Biochemist: The target is a glyoxalase-like domain-containing protein from Achromobacter, and the binder is a 94-residue minibinder.

Target: MKLVIDHLVVAAADLDSGTDYVAGLLGIAPSGGGAHPRMGTHNRVLGMAGGLYLEVIAIDPQATAPSRPRWFGLDQDAVRARLAQGPYLAHWAARVEAPLDLSRMQAEHPARIPPAIPMERGHLRWRLTVPEDGSLPAWRVAGHAAGDGLLPTLIQWDVADYPGISLPRQNLTLRQLSGSHPQAGLLRQGLAWLGADHLIQLEQADGPPRLSAQIETASGLKILA

Starting binder: MLTQDERDLLEFLRAELREEGPEALFEFIKDSARMGGERYKRQFMRAAGAFFGAESDPAAREKLERVWDLLRNEEDEPEARRLFAELLAAAERR

Co-folded model of the target and the binder:
């Protein structure tokens, strides 16, 4: 079983600041996107080479407060504090494709795979894994847990024309997704179990977890972090 | 000789039994047999082999392989649980 990268997630305090950050770094502004009313967020998107894309996501100030914690840890104090310092590469999603089925995978492994939530926006239909408390996914064994954005959200599109296919593909090539974590060994186990360990390079390092992407652009190699 | 990833898995198998108990360990084995790529499954089975002493005990190796096959094929889980209990009992005597 092998997954592929679906998209990168840049978190921002607001969409304009996230858009400016990505445009300043990569030379091309995210656009389009839309609202996620059930999560009280909205996004802009940017197509990349190789059938993947980048999302800038922020809490939507026009949305009614959702009835549950927002995804991506957006309601957590630590995430809000980090967002006050500017936009950053917070997370990534791995795509599940037929003949695999995300809902079946989750039902068979409820202790390992968070609940798969159906979502829609316009013609788009998808399911993705969101822990009930809105946190980012973590791998847990015994009393140990590690995630912090490095273990991916799982997503499955229920339409053929999903964003990786439908968005204009800009001259942006992901060369390497990388991360560092004090518990990198535990994360590598979770990634390998998911069939996703080939998608990200992990390093053990003391200190705060880090996620970064090396992206080739028209003006050279850039680091999105 | 185990790789570092396999040694880490061995320690997590030990920790799961110690901290969460036999049922949690069985579920960890089941999840590992049913999900993941072939490289993960090979790493896990090498770590589990070390955990149950399968390198030095052919009967333990045969039982572990049988548990793995039953769980991977989603067949006869009661038998897999019975064999797992025998593996665990044998490991306790060491």
């Amino acid at each position: 079983m092998k997954l592929v990268i679906d998209h990168l997630v840049v978190a921002a305090a607001d969409l304009d600041s996230g858009t400016d950050y990505v445009a300043g770094l990569l030379g091309i502004a995210p656009s389009g996107g839309g609202a996620h009313p059930r999560m009280g967020t909205h996004n802009r998107v940017l197509g990349m080479a190789g059938g993947l894309y980048l999302e800038v996501i922020a809490i939507d100030p026009q949305a009614t407060a959702p009835s549950r914690p927002r995804w991506f840890g957006l309601d957590q104090d630590a995430v809000r504090a980090r967002l006050a310092q500017g936009p950053y590469l917070a997370h990534w999603a791995a795509r599940v494709e037929a003949p695999l089925d995300l809902s079946r995978m989750q039902a068979e492994h409820p202790a390992r795979i968070p609940p798969a939530i159906p979502m829609e926006r316009g013609h788009l239909r998808w399911r993705l894994t969101v822990p009930e408390d809105g946190s980012l996914p973590a791998w847990r064994v015994a009393g140990h847990a590690a995630g912090d954005g490095l273990l991916p959200t799982l997503i499955q599109w229920d339409v053929a024309d999903y964003p990786g296919i439908s968005l204009p593909r800009q001259n942006l090539t992901l060369r390497q997704l990388s991360g560092s974590h004090p518990q990198a060994g535990l994360l590598r186990q979770g990634l390998a179990w998911l069939g996703a360990d080939h998608l990200i390079q992990l390093e053990q390092a003391d200190g705060p977890p880090r996620l970064s992407a090396q992206i080739e652009t028209a003006s050279g190699l850039k680091i999105l972090a | 000789m185990l790789t570092q990833d396999e040694r880490d898995l061995l320690e997590f198998l030990r920790a799961e039994l110690r901290e969460e108990g036999p049922e949690a360990l069985f579920e960890f084995i089941k999840d590992s047999a049913r999900m993941g790529g072939e490289r993960y499954k090979r790493q896990f089975m090498r770590a589990a082999g070390a955990f149950f002493g399968a390198e030095s005990d052919p009967a333990a190796r045969e039982k572990l392989e049988r548990v793995w096959d039953l769980l991977r094929n989603e067949e006869d889980e009661p038998e897999a649980r019975r064999l797992f209990a025998e593996l665990l009992a044998a490991a306790e005597r060491r």

Where do they meet?

Structural biologist: Along the target helix bearing Q189 and W193, and at neighbouring patches around R112 and V141. The structures and binding outcomes here are all computed, with no measurements behind them. Each mutant is built on, and compared with, the best design so far, and only improvements are kept.

Biochemist: Which way does affinity move with S32D+K63R+E65R+E74R?

Structural biologist: It is predicted to stay about level. Binder D32 gains a salt bridge to target R112 and a hydrogen bond to W193, while binder R74 pairs with target E108. Positions 63 and 65 make no lasting contact. Binder E19 loses its hydrogen bond to target G143, perhaps offsetting the gains.

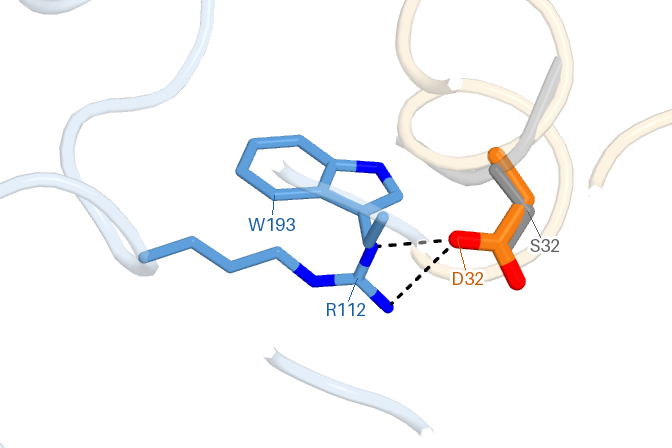
S32D beside R112 and W193, with the old side chain gray, the new one orange and target residues blue. In every panel, a dashed line is a polar contact in that particular model; the description keeps to bonds found in a majority of the models.

Biochemist: Does D31E+S32E weaken binding?

Structural biologist: Yes, severely, in the prediction. Binder D31, in helix 2, normally bonds with target H109, R112 and W193. Longer acids may fit poorly here, but no reliable pose emerges to show why.

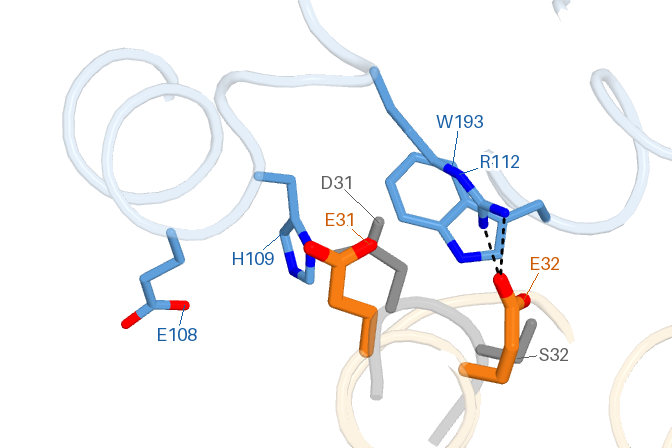
D31E+S32E near target H109, R112 and W193.

Biochemist: Is L9K+E16V+S32G+M35L a help, a hindrance or neither?

Structural biologist: A major predicted hindrance, leaving the binder's placement uncertain. Its loop residue M35 ordinarily nestles among target M1, H109, I113, W193 and L194. Branched leucine might fit worse than flexible methionine, but any of the changes could be responsible.

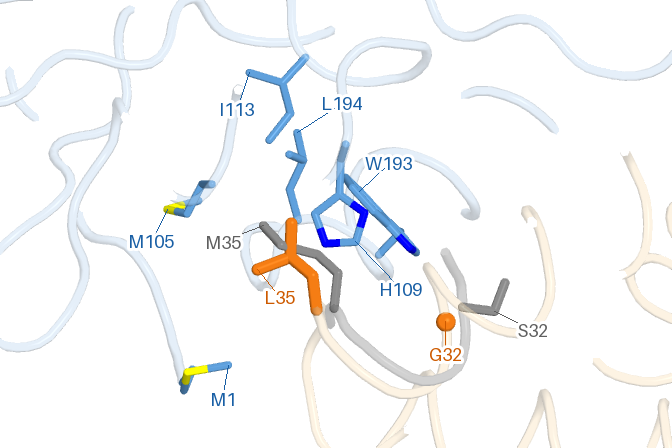
M35L+S32G near target H109, I113 and W193.

Biochemist: With G37P, does the binder hold on any differently?

Structural biologist: Yes, it is predicted to hold better, so P37 stays. The loop glycine only grazes target M1 and A192, whereas proline rests against G195. Its ring may also stiffen the loop in a useful shape.

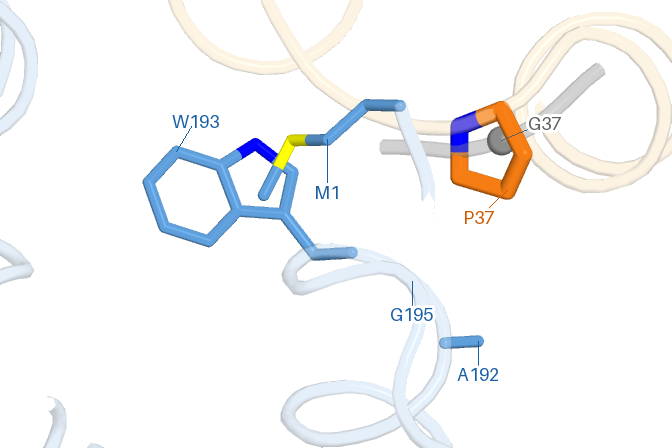
G37P near target M1, A192 and G195.

Biochemist: Is R39E an upgrade or a downgrade?

Structural biologist: A predicted downgrade. Binder R39, in helix 3, forms a salt bridge with target D197. Glutamate shares the aspartate's charge and keeps no stable contact, which probably explains the loss.

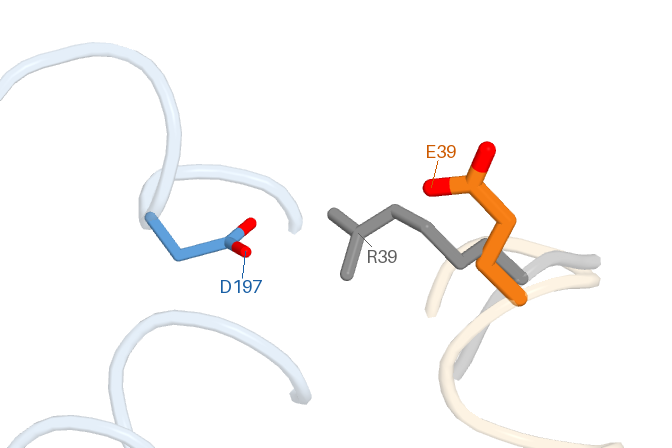
R39E beside target D197.

Biochemist: Where does affinity go with F12A+F28Y?

Structural biologist: Upward, by prediction, and both changes carry forward. In helix 1, alanine gives up most of F12's packing against target V141, G185, L186 and Q189. Binder Y28 touches target V141 as phenylalanine does, and binder D5 loses its salt bridge to target R188. These contacts don't explain the gain.

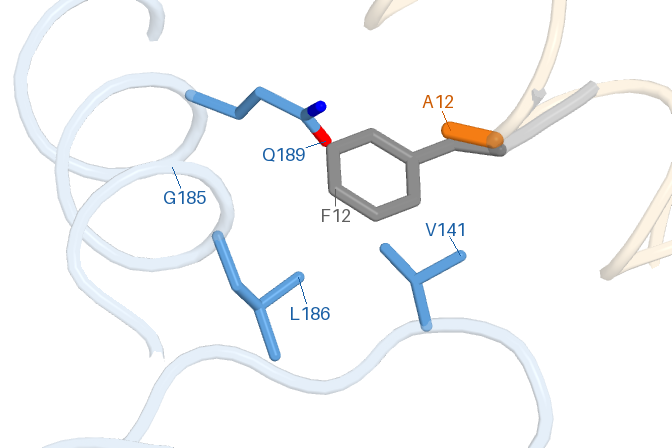
F12A near target V141, L186 and Q189.

Biochemist: Does E16V+D31G weaken binding?

Structural biologist: Yes, predicted binding falls sharply and the binder shifts. Valine trades a hydrogen bond to target A142's backbone for contact with V141. Glycine gives up D31's bonds to target H109, R112 and W193, plausibly the greater cost.

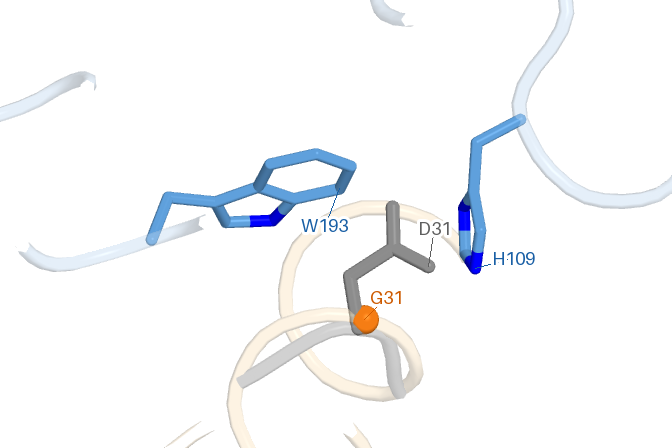
D31G near target H109 and W193, with the old binder laid onto the new pose.

Biochemist: What is your verdict on A15G+E16F+E19D+D31N?

Structural biologist: A large predicted hindrance, again with a shifted pose. Binder N31 hydrogen-bonds to target H109 and W193 but lacks the charge to pair with R112. Binder F16 now lies against target R112 and V141, while G15 and D19 only skim the target. The lost charge may matter, though it isn't isolated.

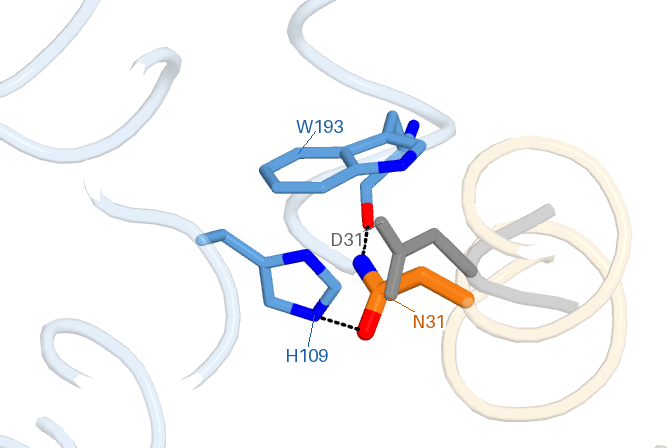
D31N near target H109 and W193, with the old binder overlaid on the new pose.

Biochemist: Does Y40F alter the binder's hold?

Structural biologist: Yes, the computed hold weakens. Either ring reaches from helix 3 to target A192 and W193, so the contacts don't reveal why removing the hydroxyl hurts.

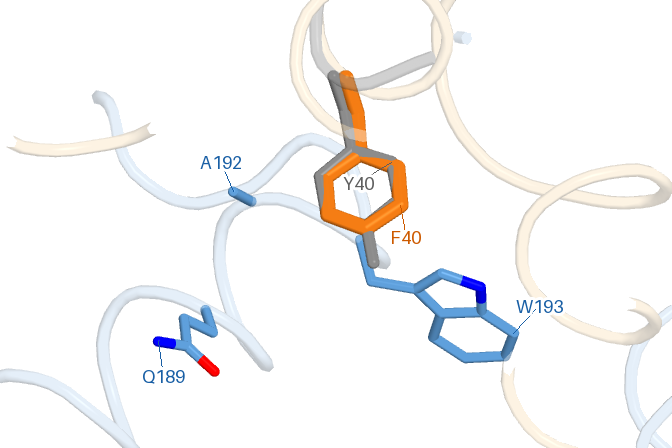
Y40F near target Q189, A192 and W193.

Biochemist: Is D31E+Y40D a step up or down?

Structural biologist: Far down, the prediction says, with no dependable pose. It lengthens the acid facing target R112 and replaces the ring against W193 with a charge; either could disrupt the fit.

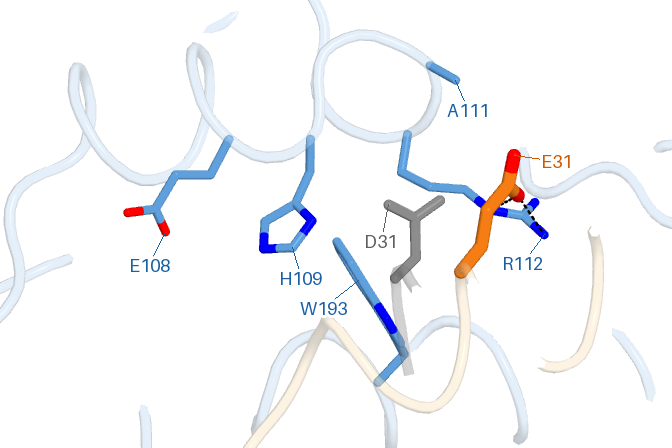
D31E near target H109, R112 and W193.

Biochemist: Which direction does affinity take with E16I+N73D+E74G+E77L?

Structural biologist: Predicted affinity rises, making this the best design so far. Binder I16 exchanges a hydrogen bond to target A142 for hydrophobic contact with V141, and binder E20 takes over that bond. G74 removes a negative charge near target E108, which now pairs with binder R34, and binder D5 regains target R188. Binder D73 and L77 make no steady contact. Better packing and less repulsion may both contribute.

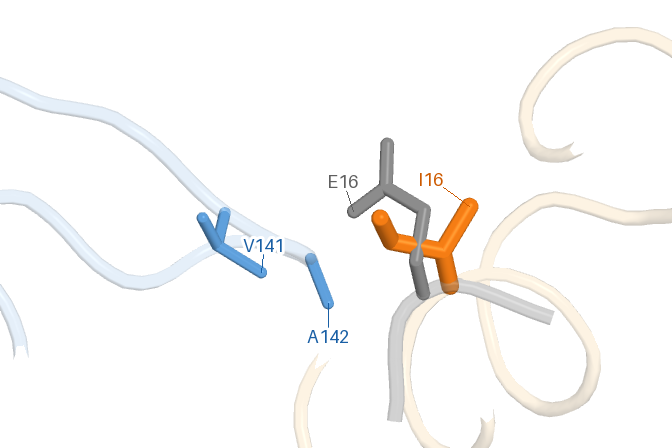
E16I beside target V141 and A142.

Biochemist: Does Y40W weaken binding?

Structural biologist: Yes, as modelled. Tryptophan adds contact with target Q189, but binder Y28 and S32 lose their hydrogen bonds to target R112, and binder D31 loses its salt bridge. The bulkier ring seems to disturb that network.

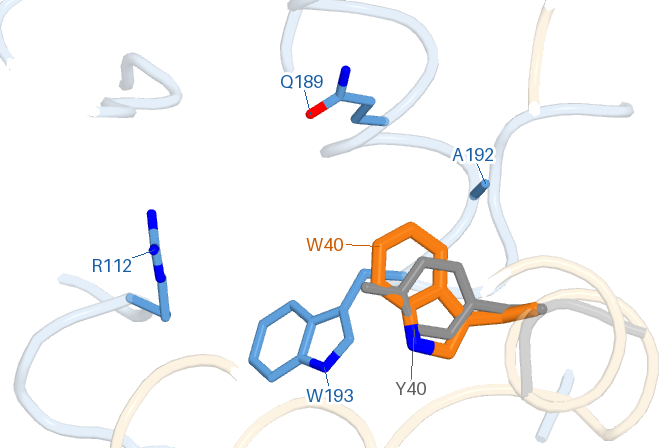
Y40W near target R112, Q189 and W193.

Biochemist: Does E19L+Y28E help, hinder or do neither?

Structural biologist: It is predicted to hinder greatly. Leucine keeps little contact with target A142. Binder E28 forms a salt bridge with target R112, but tyrosine's packing and backbone hydrogen bond there disappear, as do bonds from binder S32 and R34. A new charge pair apparently cannot compensate.

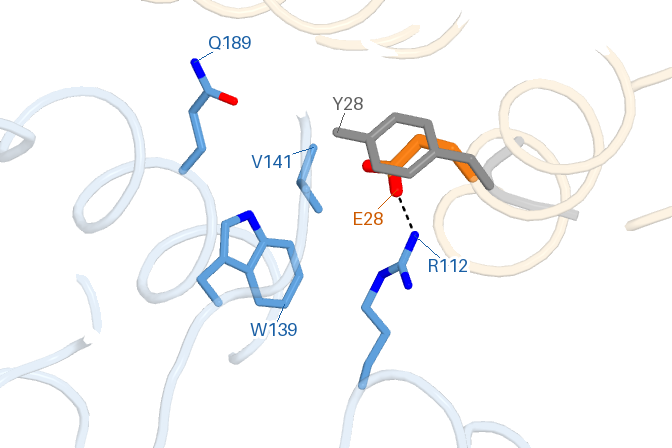
Y28E near target R112, W139 and V141.

Biochemist: If we swap in D5N+I16A, is the hold any different?

Structural biologist: Yes, it is expected to loosen. Neutral asparagine loses the salt bridge to target R188, and alanine no longer reaches V141. Both remove helix 1 contacts, so either could be the cause.

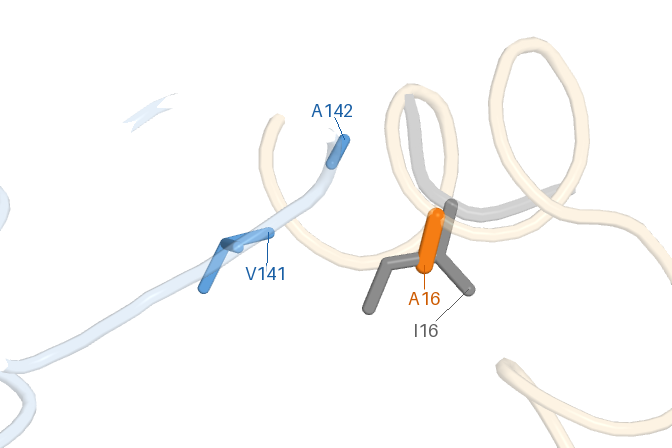
I16A beside target V141 and A142.

Biochemist: On the best design so far, is Y40F an upgrade or a downgrade?

Structural biologist: Neither this time; it is a predicted sideways move, so tyrosine stays. Both rings still meet target A192 and W193. The hydroxyl's value may depend on the surrounding sequence.

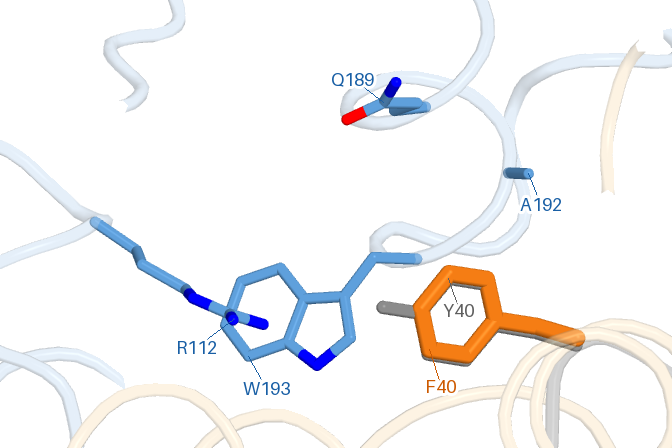
Y40F near target R112, A192 and W193.

Biochemist: How does affinity move with E19I+D31N+M35R+Y40M?

Structural biologist: Steeply downward in the prediction, without a trustworthy pose. The mutant removes the charge facing target R112, puts a charge at a largely hydrophobic patch and loses the ring against target W193. Their effects can't be separated.

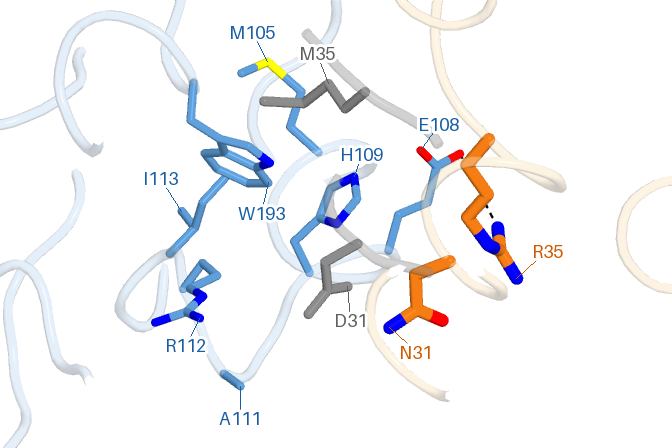
D31N+M35R near target M105, H109, R112 and W193.

Biochemist: Does S32Y+R34N weaken binding?

Structural biologist: Yes, predicted binding is far poorer, and no convincing placement emerges. In helix 2, S32 normally hydrogen-bonds to target R112, while binder R34 pairs with target E108 and leans on H109. Tyrosine may crowd the site, and asparagine lacks arginine's reach and charge.

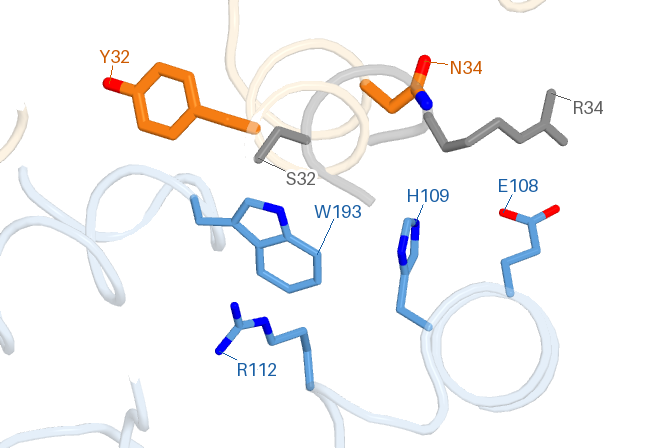
S32Y+R34N near target E108, H109 and R112.

Biochemist: And your verdict on S32N+M35F+P37S+G49A?

Structural biologist: A large predicted hindrance. Binder F35 occupies much the same patch as methionine, but without its backbone hydrogen bond to target W193. Binder N32 loses the bond to target R112, and S37 loses proline's contacts with target W193 and G195. Binder A49 makes no lasting contact. The losses probably add up.

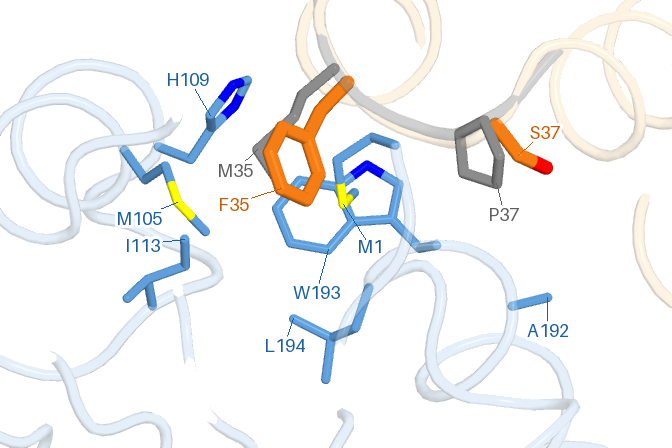
M35F+P37S near target M1, M105, H109 and W193.

Biochemist: Which design is best overall?

Structural biologist: The one carrying F12A+E16I+F28Y+G37P+N73D+E74G+E77L. It is predicted to bind far better than the start, with a confidently modelled interface.

Its sequence: MLTQDERDLLEALRAILREEGPEALFEYIKDSARMGPERYKRQFMRAAGAFFGAESDPAAREKLERVWDLLRDGEDLPEARRLFAELLAAAERR

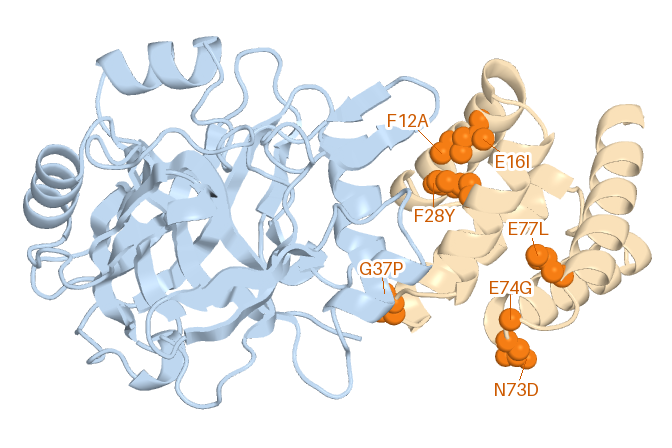
The final complex, with the target pale blue, the binder pale orange and side chains that differ from the start as orange spheres.

Biochemist: So what does this target want from a binder?

Structural biologist: The predictions favor a polar network around target E108, H109 and R112, supplied by aspartate at binder position 31, serine at 32 and arginine at 34, with tyrosine at 28 alongside. Every mutant replacing D31 fares far worse, although none replaces it alone. Around target W193, they favor methionine at binder position 35, proline at 37 and tyrosine at 40, where phenylalanine is sometimes tolerated. Proline is the only gain traced to a single change.

Further out, they favor arginine at 39 for target D197, and probably an acid at 5 for target R188 and isoleucine at 16 for target V141. They argue against glutamate at 39, tryptophan at 40, and adding contacts at the expense of the network around target R112.